Q: The target is a KTSC domain-containing protein from Aeromonas: MTTENHIEEQGECLCTLAPAGTAGLEGYVEGEKYQYQRMSHDKHGKPYYRMFPSDEWPDYYETCGVSDFNRHFKAVDKESKA

The starting antibody Fv, its heavy (HC) and light (LC) chains each numbered sequentially, is: VH: QVQLVQSGAEVKKPGSSVKVSCKASGGTSDSHGISWVRQAPGQGLEWMGWINLKNGKTNYAQKFQGRVIITADESSNTAYMELNSLKSEDTAVYYCAKLVQEPVYYDGYYYTELEYIWGQGTMVTVSS VL: DIVLTQTPLSLPVSLGDQASISCRSSQSVVSGKNLSLFHWYLQKPGQSPKLLIYKISNRASGVPDRFSGSGSGTDFTLKISRVEAEDLGVYFCSQISGGYLWTFGAGTKLELK

Predicted starting complex, target first:
Amino acid sequence: MTTENHIEEQGECLCTLAPAGTAGLEGYVEGEKYQYQRMSHDKHGKPYYRMFPSDEWPDYYETCGVSDFNRHFKAVDKESKA
Amino acid sequence: QVQLVQSGAEVKKPGSSVKVSCKASGGTSDSHGISWVRQAPGQGLEWMGWINLKNGKTNYAQKFQGRVIITADESSNTAYMELNSLKSEDTAVYYCAKLVQEPVYYDGYYYTELEYIWGQGTMVTVSS
Amino acid sequence: DIVLTQTPLSLPVSLGDQASISCRSSQSVVSGKNLSLFHWYLQKPGQSPKLLIYKISNRASGVPDRFSGSGSGTDFTLKISRVEAEDLGVYFCSQISGGYLWTFGAGTKLELK
Repeated sequence: MTTENHIEEQGECLCTLAPAGTAGLEGYVEGEKYQYQRMSHDKHGKPYYRMFPSDEWPDYYETCGVSDFNRHFKAVDKESKA
Repeated sequence: QVQLVQSGAEVKKPGSSVKVSCKASGGTSDSHGISWVRQAPGQGLEWMGWINLKNGKTNYAQKFQGRVIITADESSNTAYMELNSLKSEDTAVYYCAKLVQEPVYYDGYYYTELEYIWGQGTMVTVSS
Repeated sequence: DIVLTQTPLSLPVSLGDQASISCRSSQSVVSGKNLSLFHWYLQKPGQSPKLLIYKISNRASGVPDRFSGSGSGTDFTLKISRVEAEDLGVYFCSQISGGYLWTFGAGTKLELK
């Protein structure tokens, strides 16, 4: 197990419930697909997600916790890296 | 903290080329993109193009297509902008700029702090 | 493609005044599926531009709460509730759309009367 933060899983997810700006998540449309990365841990040891709302600016992402991800998204095409 | 350091000022003759470097250092960022933006004296900002430092993918403003070449050296975390067939109208300060994103945990929620970091600018003067 | 038109181009103020700067786009600003990458920058004399407001209304790190951004579609506004000396300079709006196209408004110079 590495002590460095790394991508555990990445791929495509479906937005099942638009977050409507909750927790800084905006630009996501219910029924649309997005790229995501699950990160191994923050500085408190908790996993979190990077969400990519725009294909047109691919280096821009937004961050959410695991429960917010599960509330609003469902992984549909994923690839484990860890 | 991420810093962008550009190469020094240049004086060029019309018809020649200039290549400006932009080295990214410090901090951590999973963003790989570098944009180039220029500003003629007393004028506004003009975007020239963008490169992904990791995979070399580029996108250019239509005005500069065919005259600008943006390249990258991933090992040194450096982007380059080369502008060919220089004219007096190309006299400007040339900036590189980079998006930096940091996850922050507030009150039970994650938040992303966003910043654009700009290089110090490189003055390119085109005169006969 | 998208043209951003700022008004006014020059805004003389006294310190403590409220200031309002408008930016209008020639087309609705949308990037990706439903995201507006519309930003405001401040450039002080002799300095590089600095990000002030991103995604219409979010303040960048270290930006005081006297700055606020608003708007939608084609009409965007930057407001400063009480102008301070460090706020003087040129303000630019910008947008990113249509295949990584980044465009800027012409700038609004905030200056003392």

A: All structures and outcomes here are computed predictions, not laboratory measurements.

Q: Would HC Y105L + LC L35M make a stronger or weaker binder?

A: Neither; it is predicted to be about equivalent, so the starting design remains the baseline. HC 105 only grazes the target either way. LC M35 trades target E26 for W57 while keeping P53 and Y60.

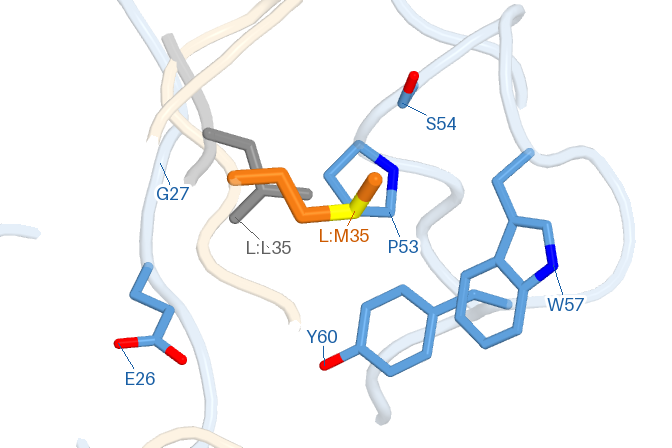
LC L35M is shown near target E26, P53, W57 and Y60, with the old side chain gray, the new orange and the target blue. Each close-up shows one of several predicted models, with close polar atoms joined by dashes; the text counts only contacts that most of the models share.

Q: Is HC H32Y + LC N34D likely to hurt the interaction?

A: No, it is predicted to help, and becomes the baseline. HC 32 goes from brushing target D59 to hydrogen bonding with it through the backbone. LC 34 leaves target G27 and V29, but neighboring LC K33 and L35 gain contacts with target S54 and W57. Either edit could be responsible.

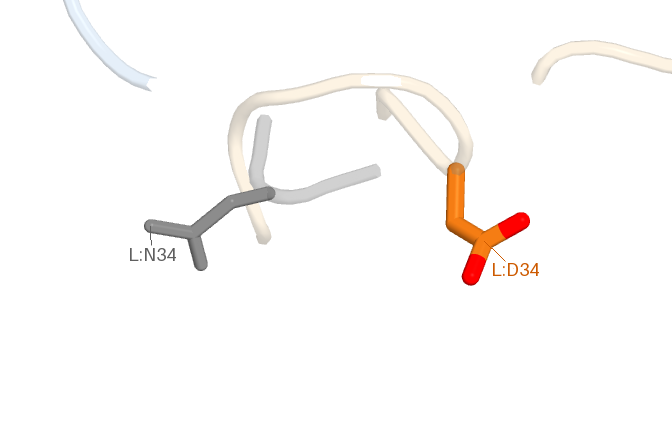
LC N34D is shown with the old binder overlaid on the new pose and no target residue nearby.

Q: What happens to binding with HC Y110T + LC S31N?

A: Predicted binding falls sharply. HC Y110 lies against target D42, Y48, T63, C64 and G65; threonine keeps only the hydrogen bond to D42. LC N31 merely adds target G27 to its E26 contact, so the missing ring is the likelier cause.

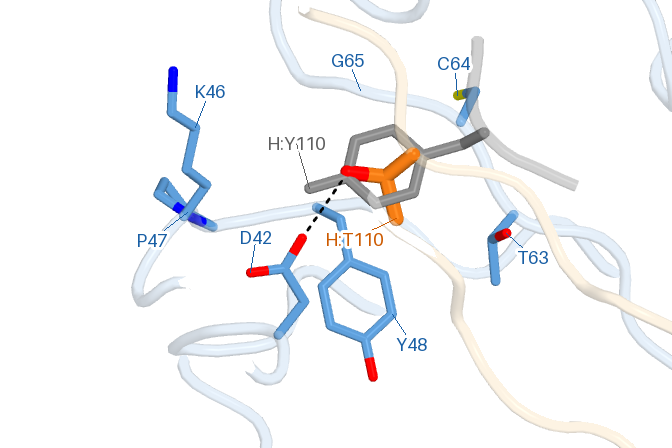
HC Y110T is shown with target D42, Y48, T63, C64 and G65.

Q: HC Y32F + HC Y110T: good or bad for binding?

A: Bad; modelled binding drops. HC F32 loses the backbone bond to target D59, and HC T110 only skims the patch tyrosine covered. Both losses may contribute.

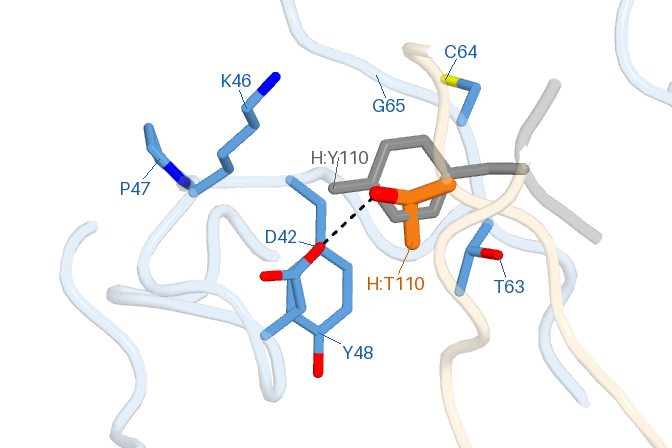
HC Y110T is shown beside target D42, Y48 and T63 through G65.

Q: Would LC K33R + LC L37F bind more strongly or more weakly?

A: More weakly, by prediction. Arginine replaces packing on target E32 and Y34 with salt bridges to E32 and D55, while LC 37 still meets target W57 and Y60. LC D34 now lies near target E56, so repulsion may offset the gains, or phenylalanine may fit less well.

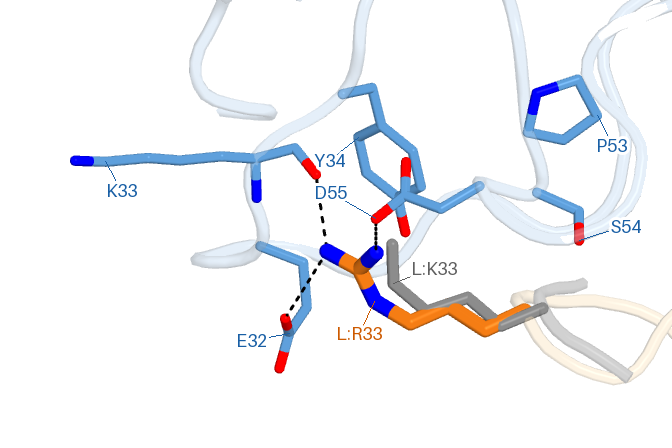
LC K33R is shown with target E32, Y34, S54 and D55.

Q: Is HC E102Y + LC L37S likely to hurt?

A: Yes, severely, and no reliable pose is predicted. In the baseline, HC E102 has no stable contact, whereas LC L37 rests on target W57 and Y60. Small, polar serine plausibly suits those rings poorly.

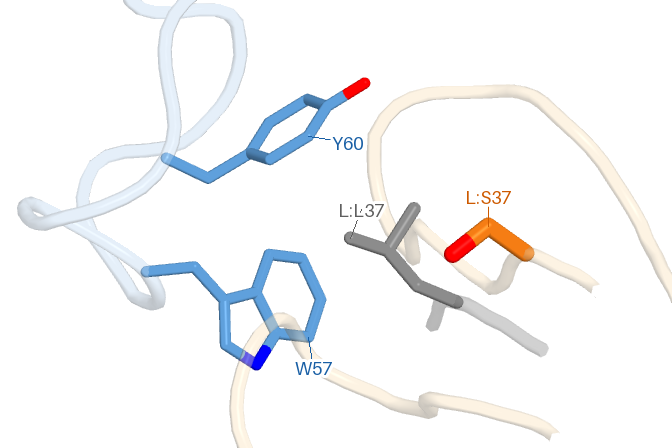
LC L37S is shown with target W57 and Y60.

Q: What does HC Y110N + LC L37F do to binding?

A: It is expected to decrease. Asparagine touches target C64 and hydrogen bonds to D68, but gives up tyrosine's broad coverage. HC D30 also loses its salt bridge to target R50. LC F37 keeps leucine's partners, though it may share the blame.

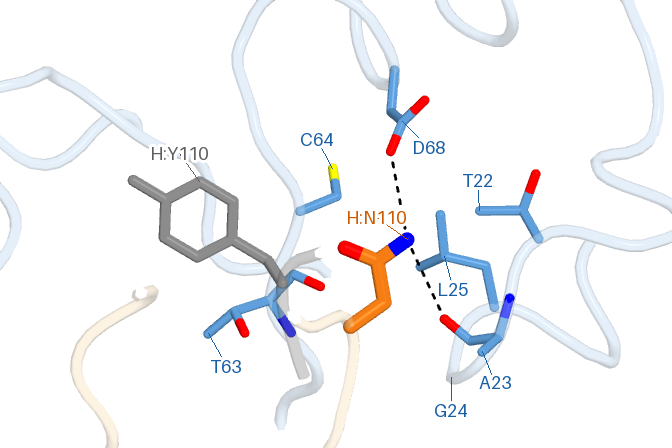
HC Y110N is shown with target T63, C64 and D68.

Q: LC S31R + LC S36T: good idea or bad?

A: Bad; predicted affinity drops. LC 31 swaps packing on target E26 for a salt bridge to E56, and LC 36 stays out of contact. LC K33 loses its backbone bond to target S54, so the loop may pay for that bridge.

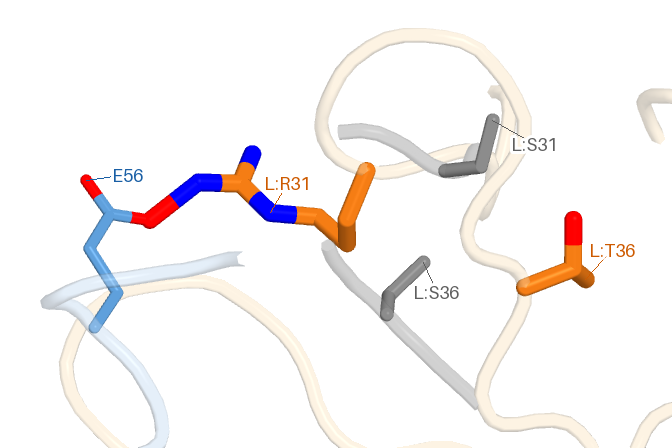
LC S31R + LC S36T is shown with target E56, the old binder overlaid on the new pose.

Q: Is the HC S31N + LC L35P mutant a stronger or weaker candidate?

A: Weaker, the prediction suggests. HC 31 turns packing on target D59 into a hydrogen bond to its backbone. LC 35 moves from target W57 and Y60 to P53 and S54, and leaving those aromatic rings may be the cost.

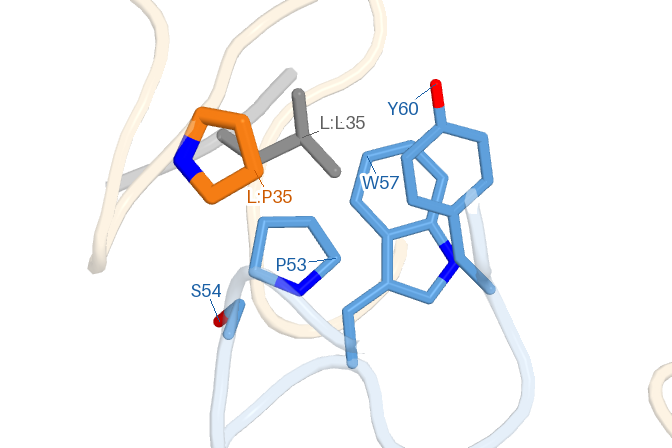
LC L35P is shown with target P53, S54, W57 and Y60.

Q: Would HC Q101Y + LC L37V harm the interaction?

A: Yes, the predicted harm is large, and the pose is too uncertain to read. Tyrosine probably cannot reproduce HC Q101's hydrogen bonds to the backbone of target D59 and Y61, and shorter valine may not reach W57 and Y60.

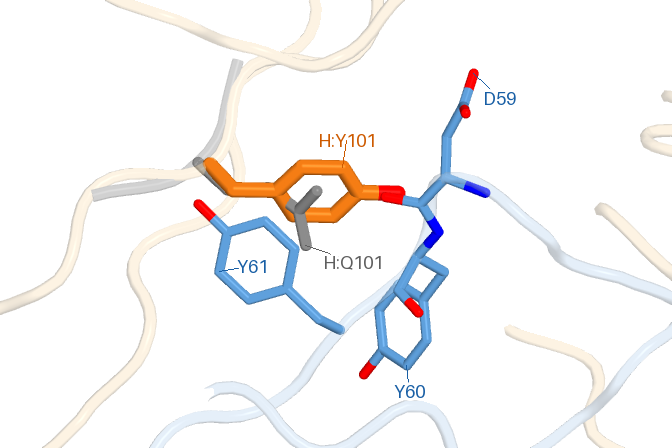
HC Q101Y is shown with target D59, Y60 and Y61.

Q: How does binding respond to HC N55D + LC S31P?

A: Computed binding increases, making this the baseline. HC 55 has no lasting contact before or after. LC P31 keeps target E26 and adds G27; proline may also steady the loop, though neither edit is tested alone.

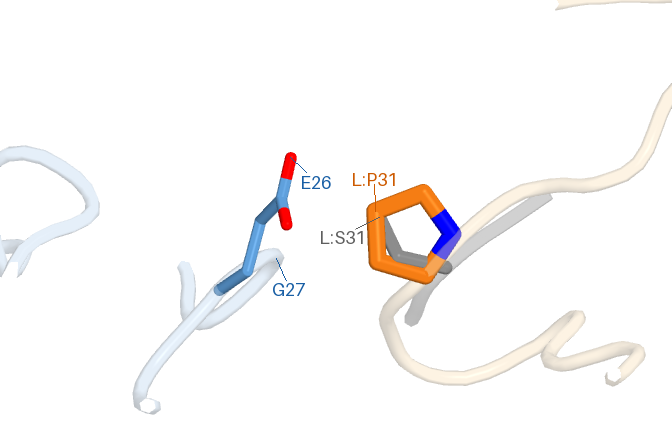
LC S31P is shown with target E26 and G27.

Q: HC G33Y + LC S97I: good or bad?

A: Bad; expected binding declines. HC Y33 lies against target W57 and D59 but loses glycine's backbone bond to D59, perhaps because its bulk prevents close approach. LC 97 also loses a faint contact with target W57.

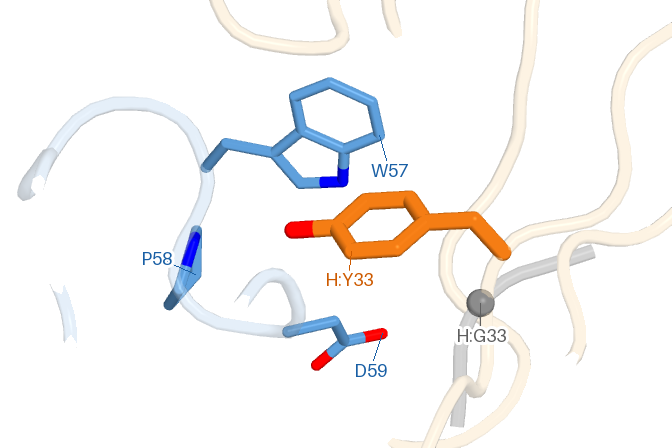
HC G33Y is shown with target W57, P58 and D59.

Q: Would HC E115D + LC L101R be stronger or weaker?

A: Stronger, as modelled, and it becomes the baseline. Neither position holds a target contact before or after, so the effect is probably indirect. LC G99 and Y100 gain hydrogen bonds to the backbone of target E56 and Y60, respectively, and HC Y105 settles against target H44.

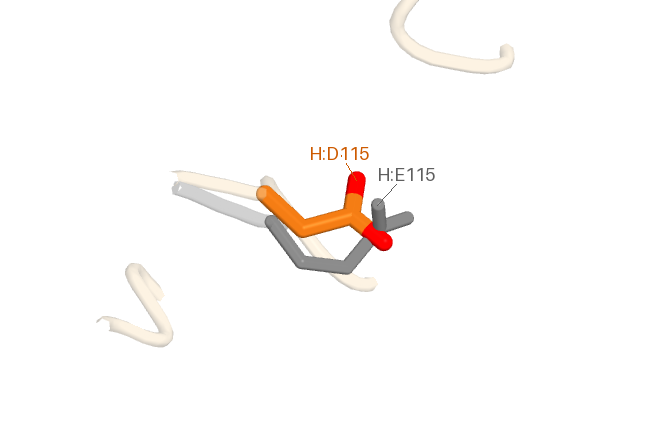
HC E115D is shown with no target residue close enough to draw.

Q: Is LC G99E + LC Y100W likely to hurt binding?

A: Yes, a large loss is predicted. LC E99 loses the backbone bond to target E56 and brings like charges together. Tryptophan still meets target W57 but lacks tyrosine's hydrogen bonds to the D59 and Y60 backbone. Either loss could matter.

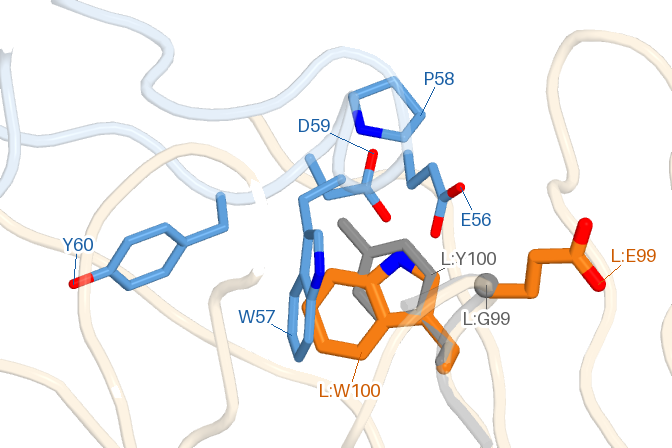
LC G99E + LC Y100W is shown with target E56 through Y60.

Q: What happens with HC Q101I + LC P31Y?

A: Predicted binding decreases steeply. Isoleucine still touches target Y60 and Y61 but cannot make glutamine's hydrogen bonds. LC 31 shifts from target E26 and G27 to W57, possibly crowding LC L35 and I96, which each lose a contact there.

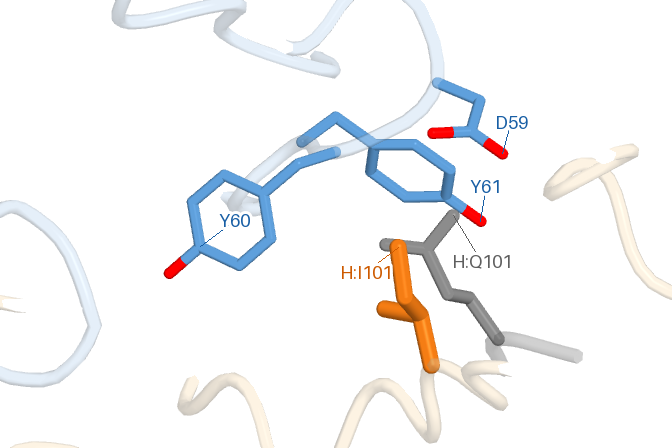
HC Q101I is shown with target D59, Y60 and Y61.

Q: Which design is best overall?

A: The one carrying HC H32Y + N55D + E115D and LC S31P + N34D + L101R. It is predicted to be far better than the start, with a confidently modelled interface: VH: QVQLVQSGAEVKKPGSSVKVSCKASGGTSDSYGISWVRQAPGQGLEWMGWINLKDGKTNYAQKFQGRVIITADESSNTAYMELNSLKSEDTAVYYCAKLVQEPVYYDGYYYTELDYIWGQGTMVTVSS VL: DIVLTQTPLSLPVSLGDQASISCRSSQSVVPGKDLSLFHWYLQKPGQSPKLLIYKISNRASGVPDRFSGSGSGTDFTLKISRVEAEDLGVYFCSQISGGYRWTFGAGTKLELK

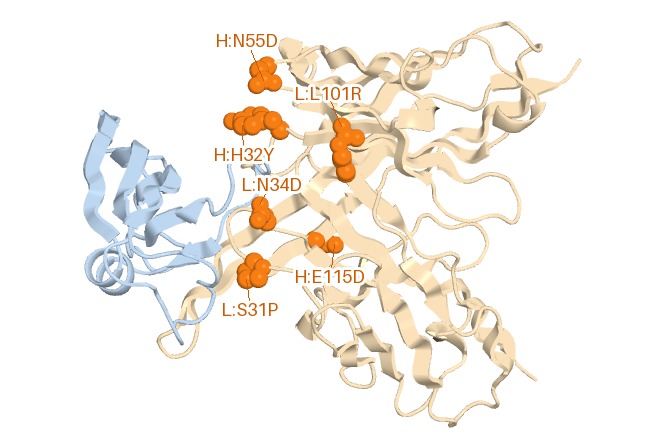
The final complex shows the target in pale blue, the binder in pale orange and the changed side chains as orange spheres.

Q: What does this target want from a binder?

A: The predictions favor hydrogen bonds along target E56 to Y61, from glutamine at HC 101, tyrosine at LC 100, and the backbones of HC Y32, HC G33 and LC G99. They favor leucines at LC 35 and 37 against target W57 and Y60, with methionine apparently tolerated at 35. Tyrosine at HC 110 covers the patch around target Y48, acidic HC D30 pairs with target R50, and compact proline at LC 31 fits beside target E26.

Because edits come in pairs, individual roles remain inferences. Still, the predictions argue against shrinking HC Y110 or LC L37, enlarging those two glycines, or sacrificing backbone hydrogen bonds for bulk or a new salt bridge.